The starting design is an antibody Fv set against a loop-rich face of 4-coumarate--CoA ligase from a flowering plant (Mesangiospermae). Every structure and binding call here comes from prediction, and none from measurement.

Target, possibly a single domain: MGQTKFLHASCMVQVPPAELEHLLQTHPNIIEAAVVPYPNEEAGQVPVAFVVRLLDSTVSESQLMEFVAQQVAPYKRIHHVLFVNSIQKNAAGKILRKDLVRLATLKINSKL

Starting design: VH: EVQLVESGGGLVQPGGSLRLSCAASGFNLSDYWLSWVRQAPGKGLEWVSVIKRDGDTNYADSVKGRFTISRHNSKNTLYLQMNSLRAEDTAVYYCARLATARAVWGQGTTVTVSS VL: DIVMTQSPSFLSASVGDRVTITCRASQGVNSYYFAWYQQKPGKAPKLLIYAANRLESGVPSRFSGSGSGTEFTLTISSLQPEDFATYYCQQTDSGGPTTFGQGTKLEIK

This is the structural model for those sequences.
């Protein structure tokens, strides 16, 4: 189950995670980003980013959301940025995306 | 250009004091974590202390209670006050920005503690 | 405190050799804040690898890093004359403390 779809659409419109991940990683304060889908009542799914930033950086969620929003179409905009100390990967070095989706649910719901 | 330049090293007797300075240019040092790292002759690198953006500090056990890291933001200068110096404090002292990328190191200043 | 132990402490090698240096941490460390440095006599350390496996800008591609948790490796795929130096691993804790390995001195044979 890949992360190739961010929009529920009969026309199969997709926002690949790699596009948003590469964009975020152009930011000088970001070491790595992983983008996963998250449920949204209006859009079905929206992009959510997990970000490992430089140790001494104070770059904020709102600053990164705006950084992305200025460079992508509205439907590609990131709805949440979750700062983490690491992005979990398997022994082959692949991002454990199912674990990140689960973590996004826990972290965003805990803010409610 | 981003630079860190240390000064204030010299010869001092055991039990004495010395204050090292580190002038930063090309960036505001209060925007970063800044560290002191030392290297005794022929030996490896030893972290000494860090000051964080919010002013919180940490020290290696070997220097706690004797050394104080501080900064003067308007002068863009980092300091290391070294008291109760011992022979084992003899080293080249570097100031450094030890971020995961684009680390910045000064050239070092030599402190010799000898009778 | 975390102890970082490098193996070997001294290494003698020839130009063209593949060289591997290992750094073992006494407890798990965050690979995103793990780095390798090169230091030549009389000079400050130079960053080679950050985030365990990412090459710093301007560093030759013959250098590579790998590892996570407690074991990390620096590899030089084909040793060049300018690579004779001392190499240090570094980890930084999110609370601020930093630990270096004891160093690996790489000498020309």
């Amino acid at each position: 189950m890949g992360q190739t779809k961010f929009l529920h659409a009969s026309c199969m419109v997709q926002v690949p995670p790699a596009e948003l991940e590469h964009l975020l990683q152009t930011h000088p304060n970001i070491i790595e980003a992983a983008v996963v889908p998250y449920p949204n009542e209006e859009a079905g799914q929206v992009p959510v980013a997990f970000v490992v930033r430089l140790l001494d950086s104070t770059v904020s969620e709102s600053q990164l959301m705006e950084f992305v929003a200025q460079q992508v179409a509205p439907y590609k905009r990131i709805h949440h940025v979750l700062f983490v100390n690491s992005i979990q990967k398997n022994a082959a070095g692949k991002i454990l995306r199912k674990d990140l989706v689960r973590l996004a649910t826990l972290k965003i719901n805990s803010k409610l | 250009e981003v630079q860190l330049v240390e000064s204030g090293g010299g010869l001092v007797q055991p039990g004495g004091s010395l204050r090292l300075s580190c002038a930063a240019s090309g960036f505001n040092l209060s925007d970063y974590w800044l560290s002191w790292v030392r290297q005794a002759p022929g030996k490896g690198l030893e972290w000494v202390s860090v000051i964080k953006r919010d002013g919180d500090t940490n020290y290696a056990d070997s220097v706690k209670g004797r050394f104080t890291i501080s900064r003067h933001n308007s002068k863009n200068t980092l300091y290391l006050q070294m008291n109760s110096l011992r022979a084992e404090d003899t080293a080249v002292y570097y100031c450094a920005r030890l971020a995961t990328a684009r680390a910045v190191w000064g050239q070092g200043t030599t402190v010799t503690v000898s009778s | 405190d975390i102890v970082m132990t490098q193996s070997p402490s001294f290494l003698s090698a020839s130009v063209g050799d593949r060289v591997t240096i290992t750094c073992r941490a006494s407890q798990g460390v965050n690979s995103y804040y793990f780095a390798w440095y090169q230091q030549k006599p009389g000079k400050a350390p130079k960053l080679l690898i950050y985030a365990a496996n990412r090459l710093e800008s301007g560093v030759p591609s013959r250098f590579s890093g790998s590892g996570s948790g407690t074991e990390f490796t620096l590899t030089i795929s084909s040793l060049q004359p300018e690579d004779f130096a001392t190499y240090y691993c570094q980890q930084t804790d999110s609370g601020g403390p930093t630990t270096f390995g004891q160093g690996t001195k790489l000498e020309i044979k």

Numbering runs sequentially along each chain. Binder residues are marked VH or VL, and unmarked ones belong to the target.

VH W33 lies against target L55 and D56, with a backbone hydrogen bond to D56. VL Y32 and VL Y33 share target I31, the first reaching toward E32 and the second toward L55. VL R54 forms a salt bridge with E32, close to the like charge of K89. Each trial alters the parent, the best design so far.

## Trial 1

VH W33 covers L55 and D56, VH A99 grazes D56, and VL D93 and VL S94 graze L55. What follows from VH W33H and A99Q with VL D93W and S94F?

Prediction: A large loss, with no reliable pose. Shrinking the tryptophan or crowding L55 could be responsible.

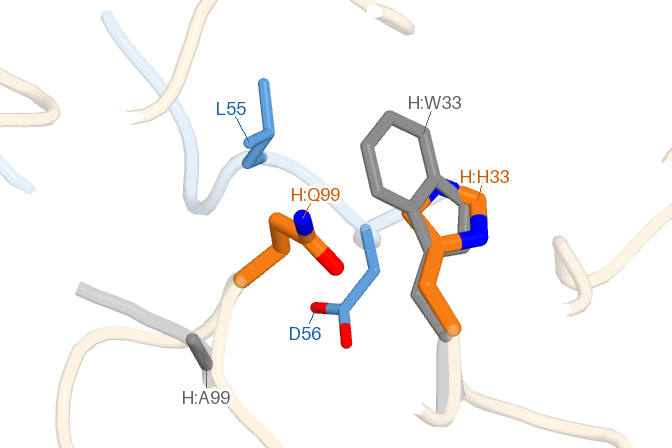
VH W33H and A99Q overlaid on the parent's pose near L55 and D56, with old side chains gray, new ones orange and target residues blue. In every panel, a dashed line is a polar contact in that particular model; some don't hold up in repeat predictions, and the text doesn't count them.

## Trial 2

VH Y32 and VH A99 skim D56, while VL T92 rests against L55. How do VH Y32H, VH A99S and VL T92Q fare?

Prediction: The variant ranks higher and becomes the parent. VH H32 hydrogen-bonds to D56, VH S99 brushes L54, and VL Q92 keeps the L55 contact. The new bond may help, though no swap is isolated.

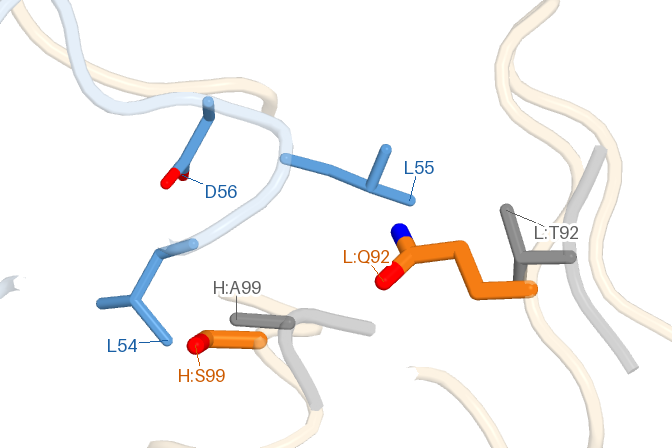
VH A99S and VL T92Q beside target L54, L55 and D56.

## Trial 3

VL Y33, in CDR-L1, contacts I31 and L55 and hydrogen-bonds to the backbone of target R53. What does VL Y33W do?

Prediction: It underperforms badly in silico. Tryptophan touches L55 and N85 but gives up I31 and the backbone bond, suggesting that tyrosine's shape and hydroxyl suit this spot.

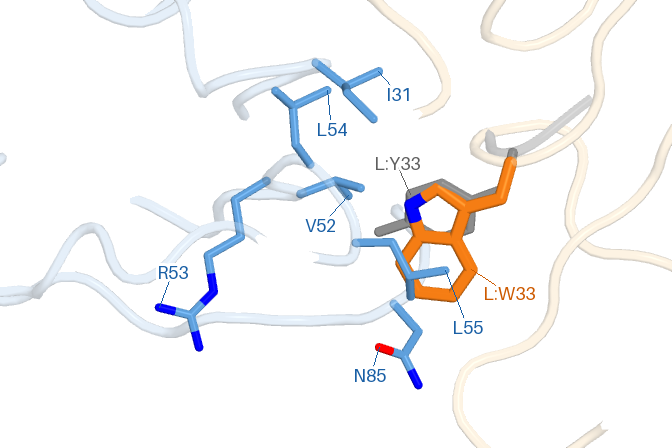
VL Y33W among target I31, R53, L55 and N85.

## Trial 4

VL Q92, in CDR-L3, leans on L55. How does the similarly shaped VL Q92E compare?

Prediction: It ranks far lower and finds no dependable pose. A negative charge is probably costly against a leucine, especially with acidic D56 next along the target chain.

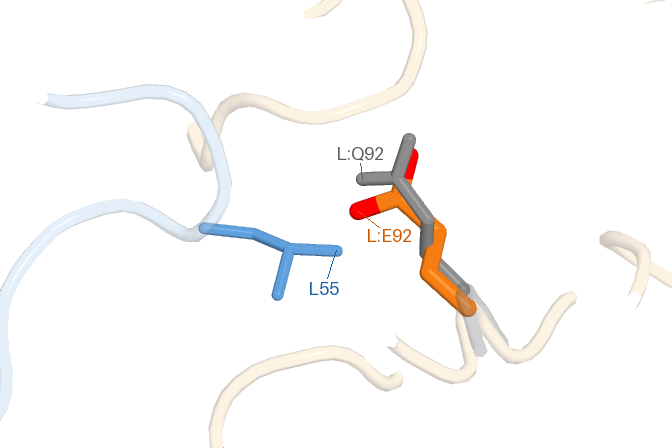
VL Q92E next to target L55.

## Trial 5

VH W33 and VL Q92 share L55, VH S99 brushes L54, and VH R102 meets P28. What about VH W33K, S99W and R102I with VL Q92A?

Prediction: The predicted effect is strongly negative, and the pose shifts. VH W99 reaches P28, I31 and L54, but VH K33 only grazes D56, and VH I102 and VL A92 lose steady contact. The new contacts apparently cannot replace those surrendered, including the ones at L55.

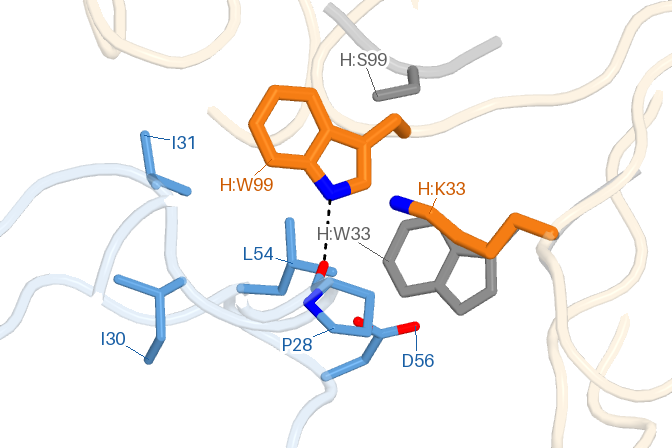
VH S99W and W33K near target P28, I31, L54 and D56, with the parent overlaid on the new pose.

## Trial 6

In CDR-H2, VH R53 hydrogen-bonds to the D56 backbone and lies against T58. What comes of VH R53Q?

Prediction: A gain, making this the parent. Glutamine keeps the backbone bond, which needs no charge, and lets go of T58. The contacts do not explain the improvement.

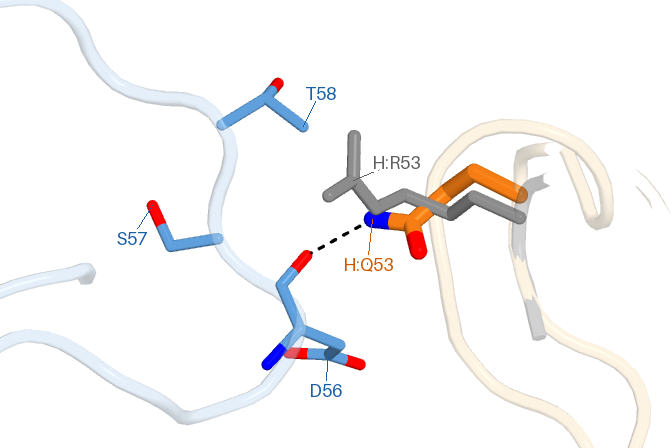
VH R53Q beside target D56, S57 and T58.

## Trial 7

VL Y32 contacts I31, E32, V52 and S86, VL Y33 bridges I31 and L55, and VH S99 and VH A101 skim L54. How do VH S99I and A101F fare with VL Y32D and Y33A?

Prediction: Far below the parent, with no trustworthy pose. Removing both rings likely uncovers I31, and the aspartate may repel E32.

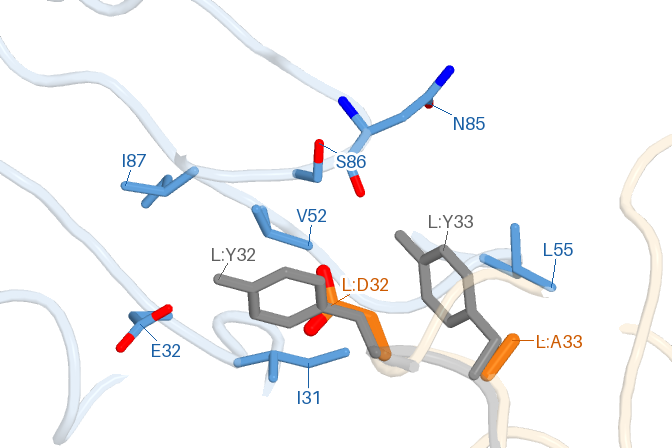
VL Y32D and Y33A overlaid on the parent's pose near target I31, E32, V52 and L55.

## Trial 8

VH D31 grazes D56, VH A101 grazes L54, and VH R97 has no steady target contact. What happens with VH D31L, R97G and A101P?

Prediction: A steep loss, and the pose is uncertain. Such faint contacts do not account for it, but glycine and proline might reshape CDR-H3.

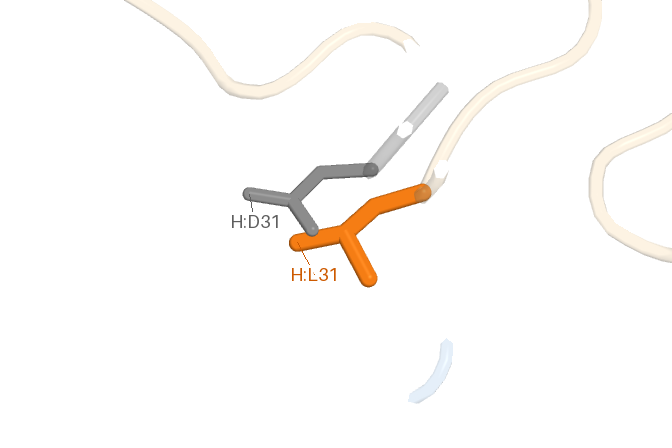
VH D31L overlaid on the parent's pose, with no target residue near enough to draw.

## Trial 9

VL Y33 and VL Q92 flank L55, while VL R54 bonds to E32 and the I31 backbone. What do VL Y33L, R54L and Q92Y bring?

Prediction: The variant ranks much lower, without a convincing pose. Losing the ring and hydroxyl of VL Y33 is a plausible cause, though the swaps cannot be separated.

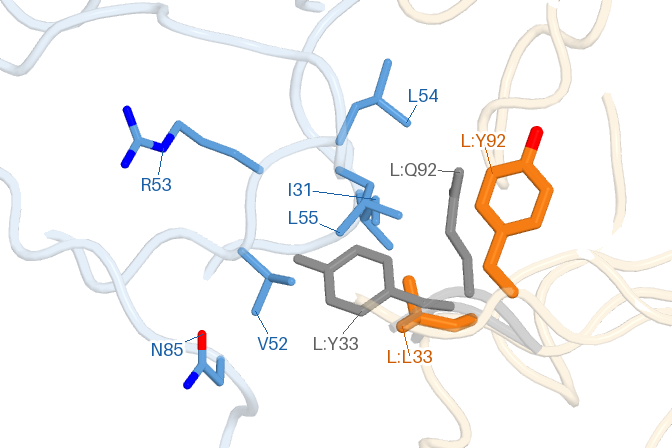
VL Y33L and Q92Y near target I31, R53 and L55.

## Trial 10

VH A101, in CDR-H3, makes only glancing contact with L54. What does the longer VH A101K do?

Prediction: The effect is neutral, so the parent stays. Lysine lies along L54 and hydrogen-bonds to the I30 backbone, perhaps gaining only what it costs to restrain a flexible side chain.

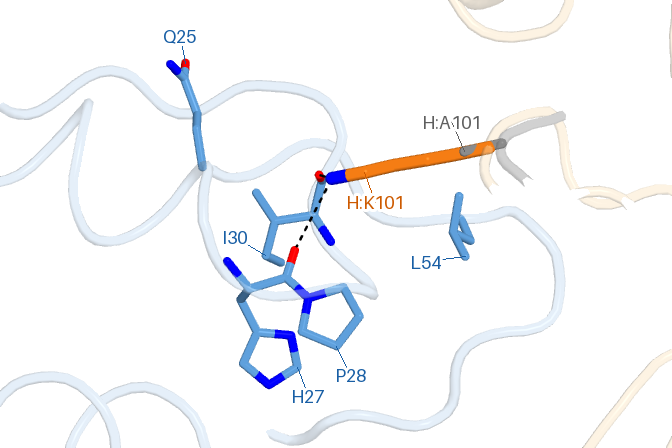
VH A101K near target H27, I30 and L54.

## Trial 11

VH A101 skims L54, while VH N28, VH R102 and VL E56 have no steady target contact in this parent. How do VH N28T, A101K and R102D fare with VL E56Q?

Prediction: About level, and the parent is kept. VH K101 bonds to the backbones of H27 and I30, and the VL tyrosines add contacts with I87 and L54. The other swapped residues stay clear of the target, which may explain why they are tolerated.

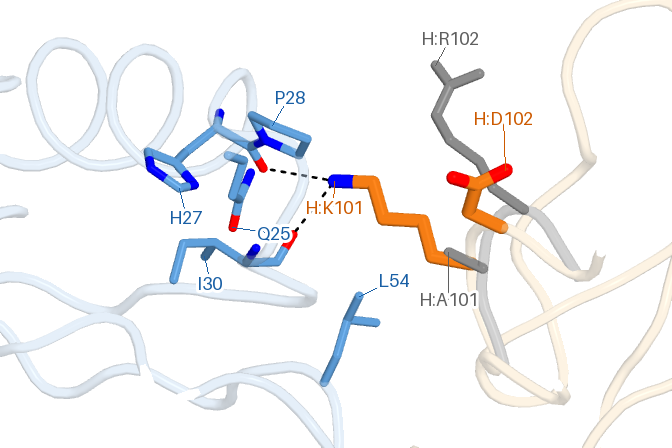
VH A101K and R102D near target H27, P28, I30 and L54.

## Trial 12

VL A51, in CDR-L2, sits just within reach of I31. What is the effect of VL A51F?

Prediction: Strongly negative. The ring meets I31 and L54, while VL R54 loses its bonds to I31 and E32. The bulk probably disturbs an already close fit.

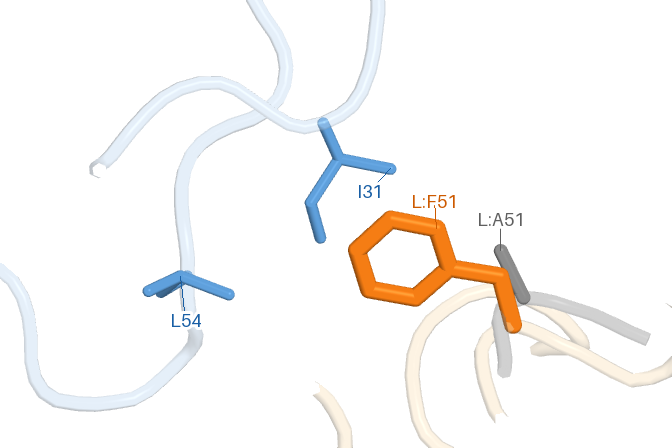
VL A51F beside target I31 and L54.

## Trial 13

VH W33 and VH Q53 bond to D56, VH T100 skims I31 and L54, and VL Y33 spans I31 and L55. What follows from VH W33D, Q53Y and T100V with VL Y33K?

Prediction: A large loss, with no settled pose. Charges replace the aromatic rings around L55, probably a poor match for its hydrophobic side chain.

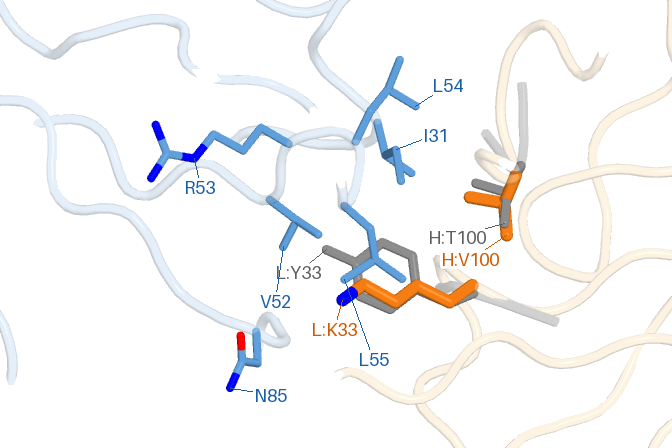
VL Y33K and VH T100V overlaid on the parent's pose near target I31, L54 and L55.

## Trial 14

VH Q53 and VL N30 bond to the backbones of D56 and N85 respectively, VL Y32 bonds to E32, and VL D93 grazes L55. How does VH Q53Y do with VL N30K, Y32M and D93G?

Prediction: It underperforms heavily in silico and cannot be placed reliably. Several hydrogen bonds are put at risk together, so the cause is unresolved.

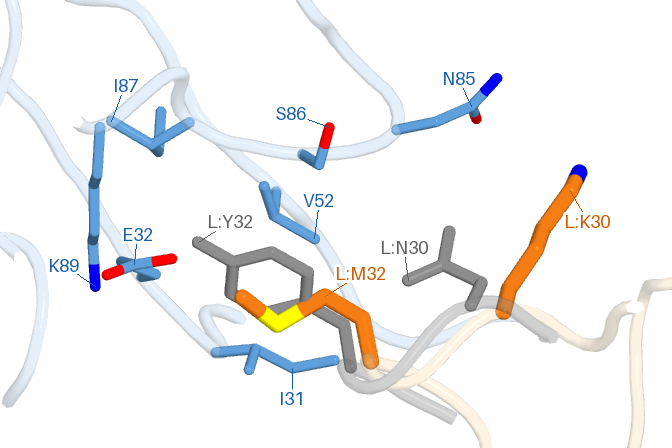
VL Y32M and N30K near target I31, E32, N85 and S86.

## Trial 15

VH T100 and VH A101 brush L54, and VL Y32 covers I31, E32, V52 and S86. What about VH T100D, VH A101L and VL Y32L?

Prediction: Much lower in rank, with the pose in doubt. Leucine cannot hydrogen-bond to E32, and aspartate may sit poorly by hydrophobic I31 and L54.

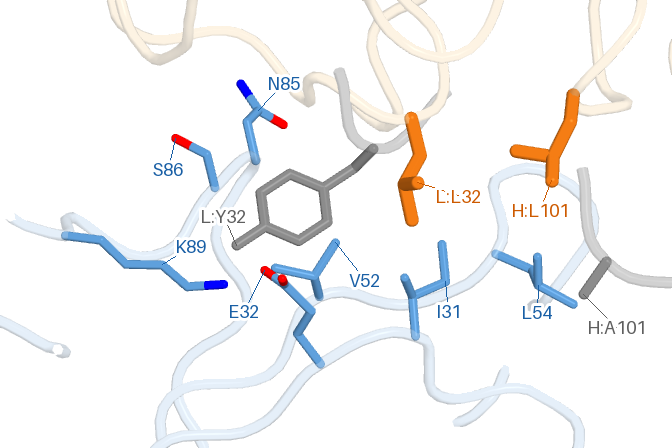
VL Y32L and VH A101L near target I31, E32, V52 and L54.

## Trial 16

VH S99 skims L54 and D56, VL S94 skims L55, and VL Y33 holds I31, L55 and the R53 backbone. How do VH S99L, VL Y33Q and VL S94E compare?

Prediction: A heavy loss. All the new side chains touch L55, but VL Q33 misses I31 and R53. More contact with L55 seems a poor substitute for the tyrosine's reach.

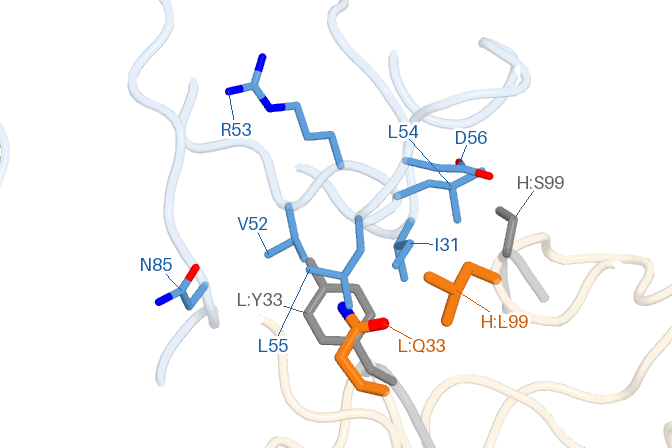
VL Y33Q and VH S99L near target I31, R53, L55 and D56.

## Trial 17

VH A101 grazes L54, VL R54 bonds to I31 and E32, and VL N53 and VL E56 lack steady contacts. What comes of VH A101K with VL N53S, R54L and E56Q?

Prediction: The variant outperforms in silico and becomes the parent. VH K101 lies against P28 and bonds to the H27 and I30 backbones, while VH T100 and VH R102 settle against I31 and L54 respectively. VL L54 merely brushes I31, so the salt bridge is gone, as is the bond from VH H32 to D56. Since VH A101K alone is neutral, the VL swaps probably contribute, perhaps by letting CDR-H3 sit closer.

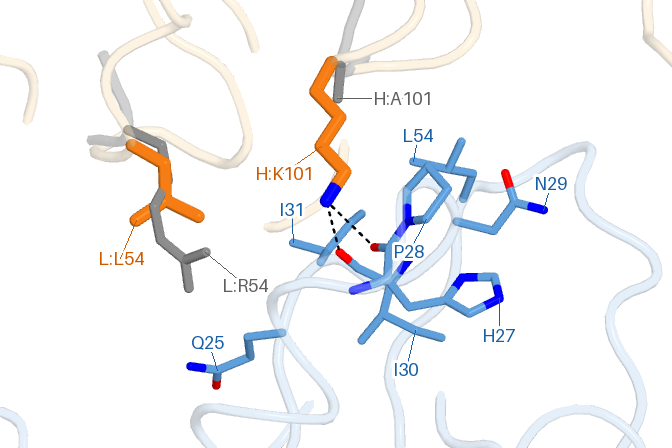
VH A101K and VL R54L near target H27, P28, I30 and I31.

## Trial 18

VH T100 rests on I31 and L54, VH K101 bonds to the H27 and I30 backbones, and VL Y32 bonds to E32. What do VH T100S, VH K101R and VL Y32L do?

Prediction: The effect is sharply negative. VH R101 bonds to the backbones of Q25, H27 and P28, but VH S100 loosens its contacts and VL L32 loses E32. Those losses may outweigh the arginine's bonds.

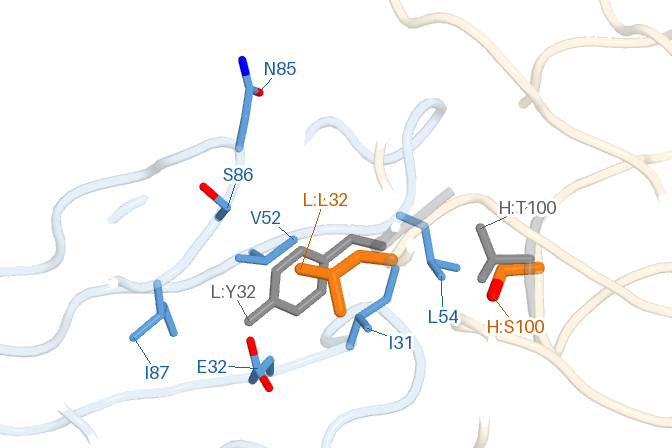
VL Y32L and VH T100S near target I31, E32, V52 and L54.

## What the target wants

The overall best comes from trial 17, with a confidently modelled interface and a rank far above the start. It carries VH Y32H, R53Q, A99S and A101K, and VL N53S, R54L, E56Q and T92Q.

Final design: VH: EVQLVESGGGLVQPGGSLRLSCAASGFNLSDHWLSWVRQAPGKGLEWVSVIKQDGDTNYADSVKGRFTISRHNSKNTLYLQMNSLRAEDTAVYYCARLSTKRAVWGQGTTVTVSS VL: DIVMTQSPSFLSASVGDRVTITCRASQGVNSYYFAWYQQKPGKAPKLLIYAASLLQSGVPSRFSGSGSGTEFTLTISSLQPEDFATYYCQQQDSGGPTTFGQGTKLEIK

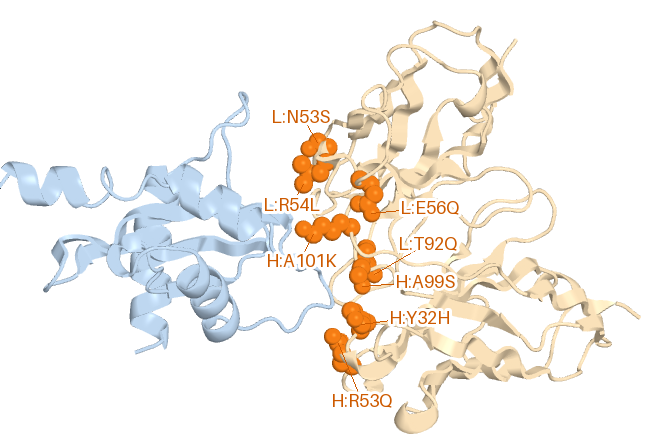
The final complex, with the target pale blue, the binder pale orange and side chains changed from the start as orange spheres.

The predictions favor aromatic side chains that cover the hydrophobic I31 and L55 while hydrogen-bonding at their edges: VL Y33 to the R53 backbone, VL Y32 to E32, and VH W33 to D56. Every variant replacing one ranks far lower, although only VL Y33W tests this in isolation.

Around them, neutral polar residues fit: VH Q53 and VH S99 at D56, VL N30 at the N85 backbone, and VL Q92 beside L55. In CDR-H3, VH T100 covers I31 and L54, while the long, basic VH K101 and VH R102 reach the loop from H27 to I30. The salt bridge to E32 appears dispensable.

The predictions argue against a negative charge at VL 92, a bulky ring at VL 51, and giving up the central aromatics for extra contacts elsewhere.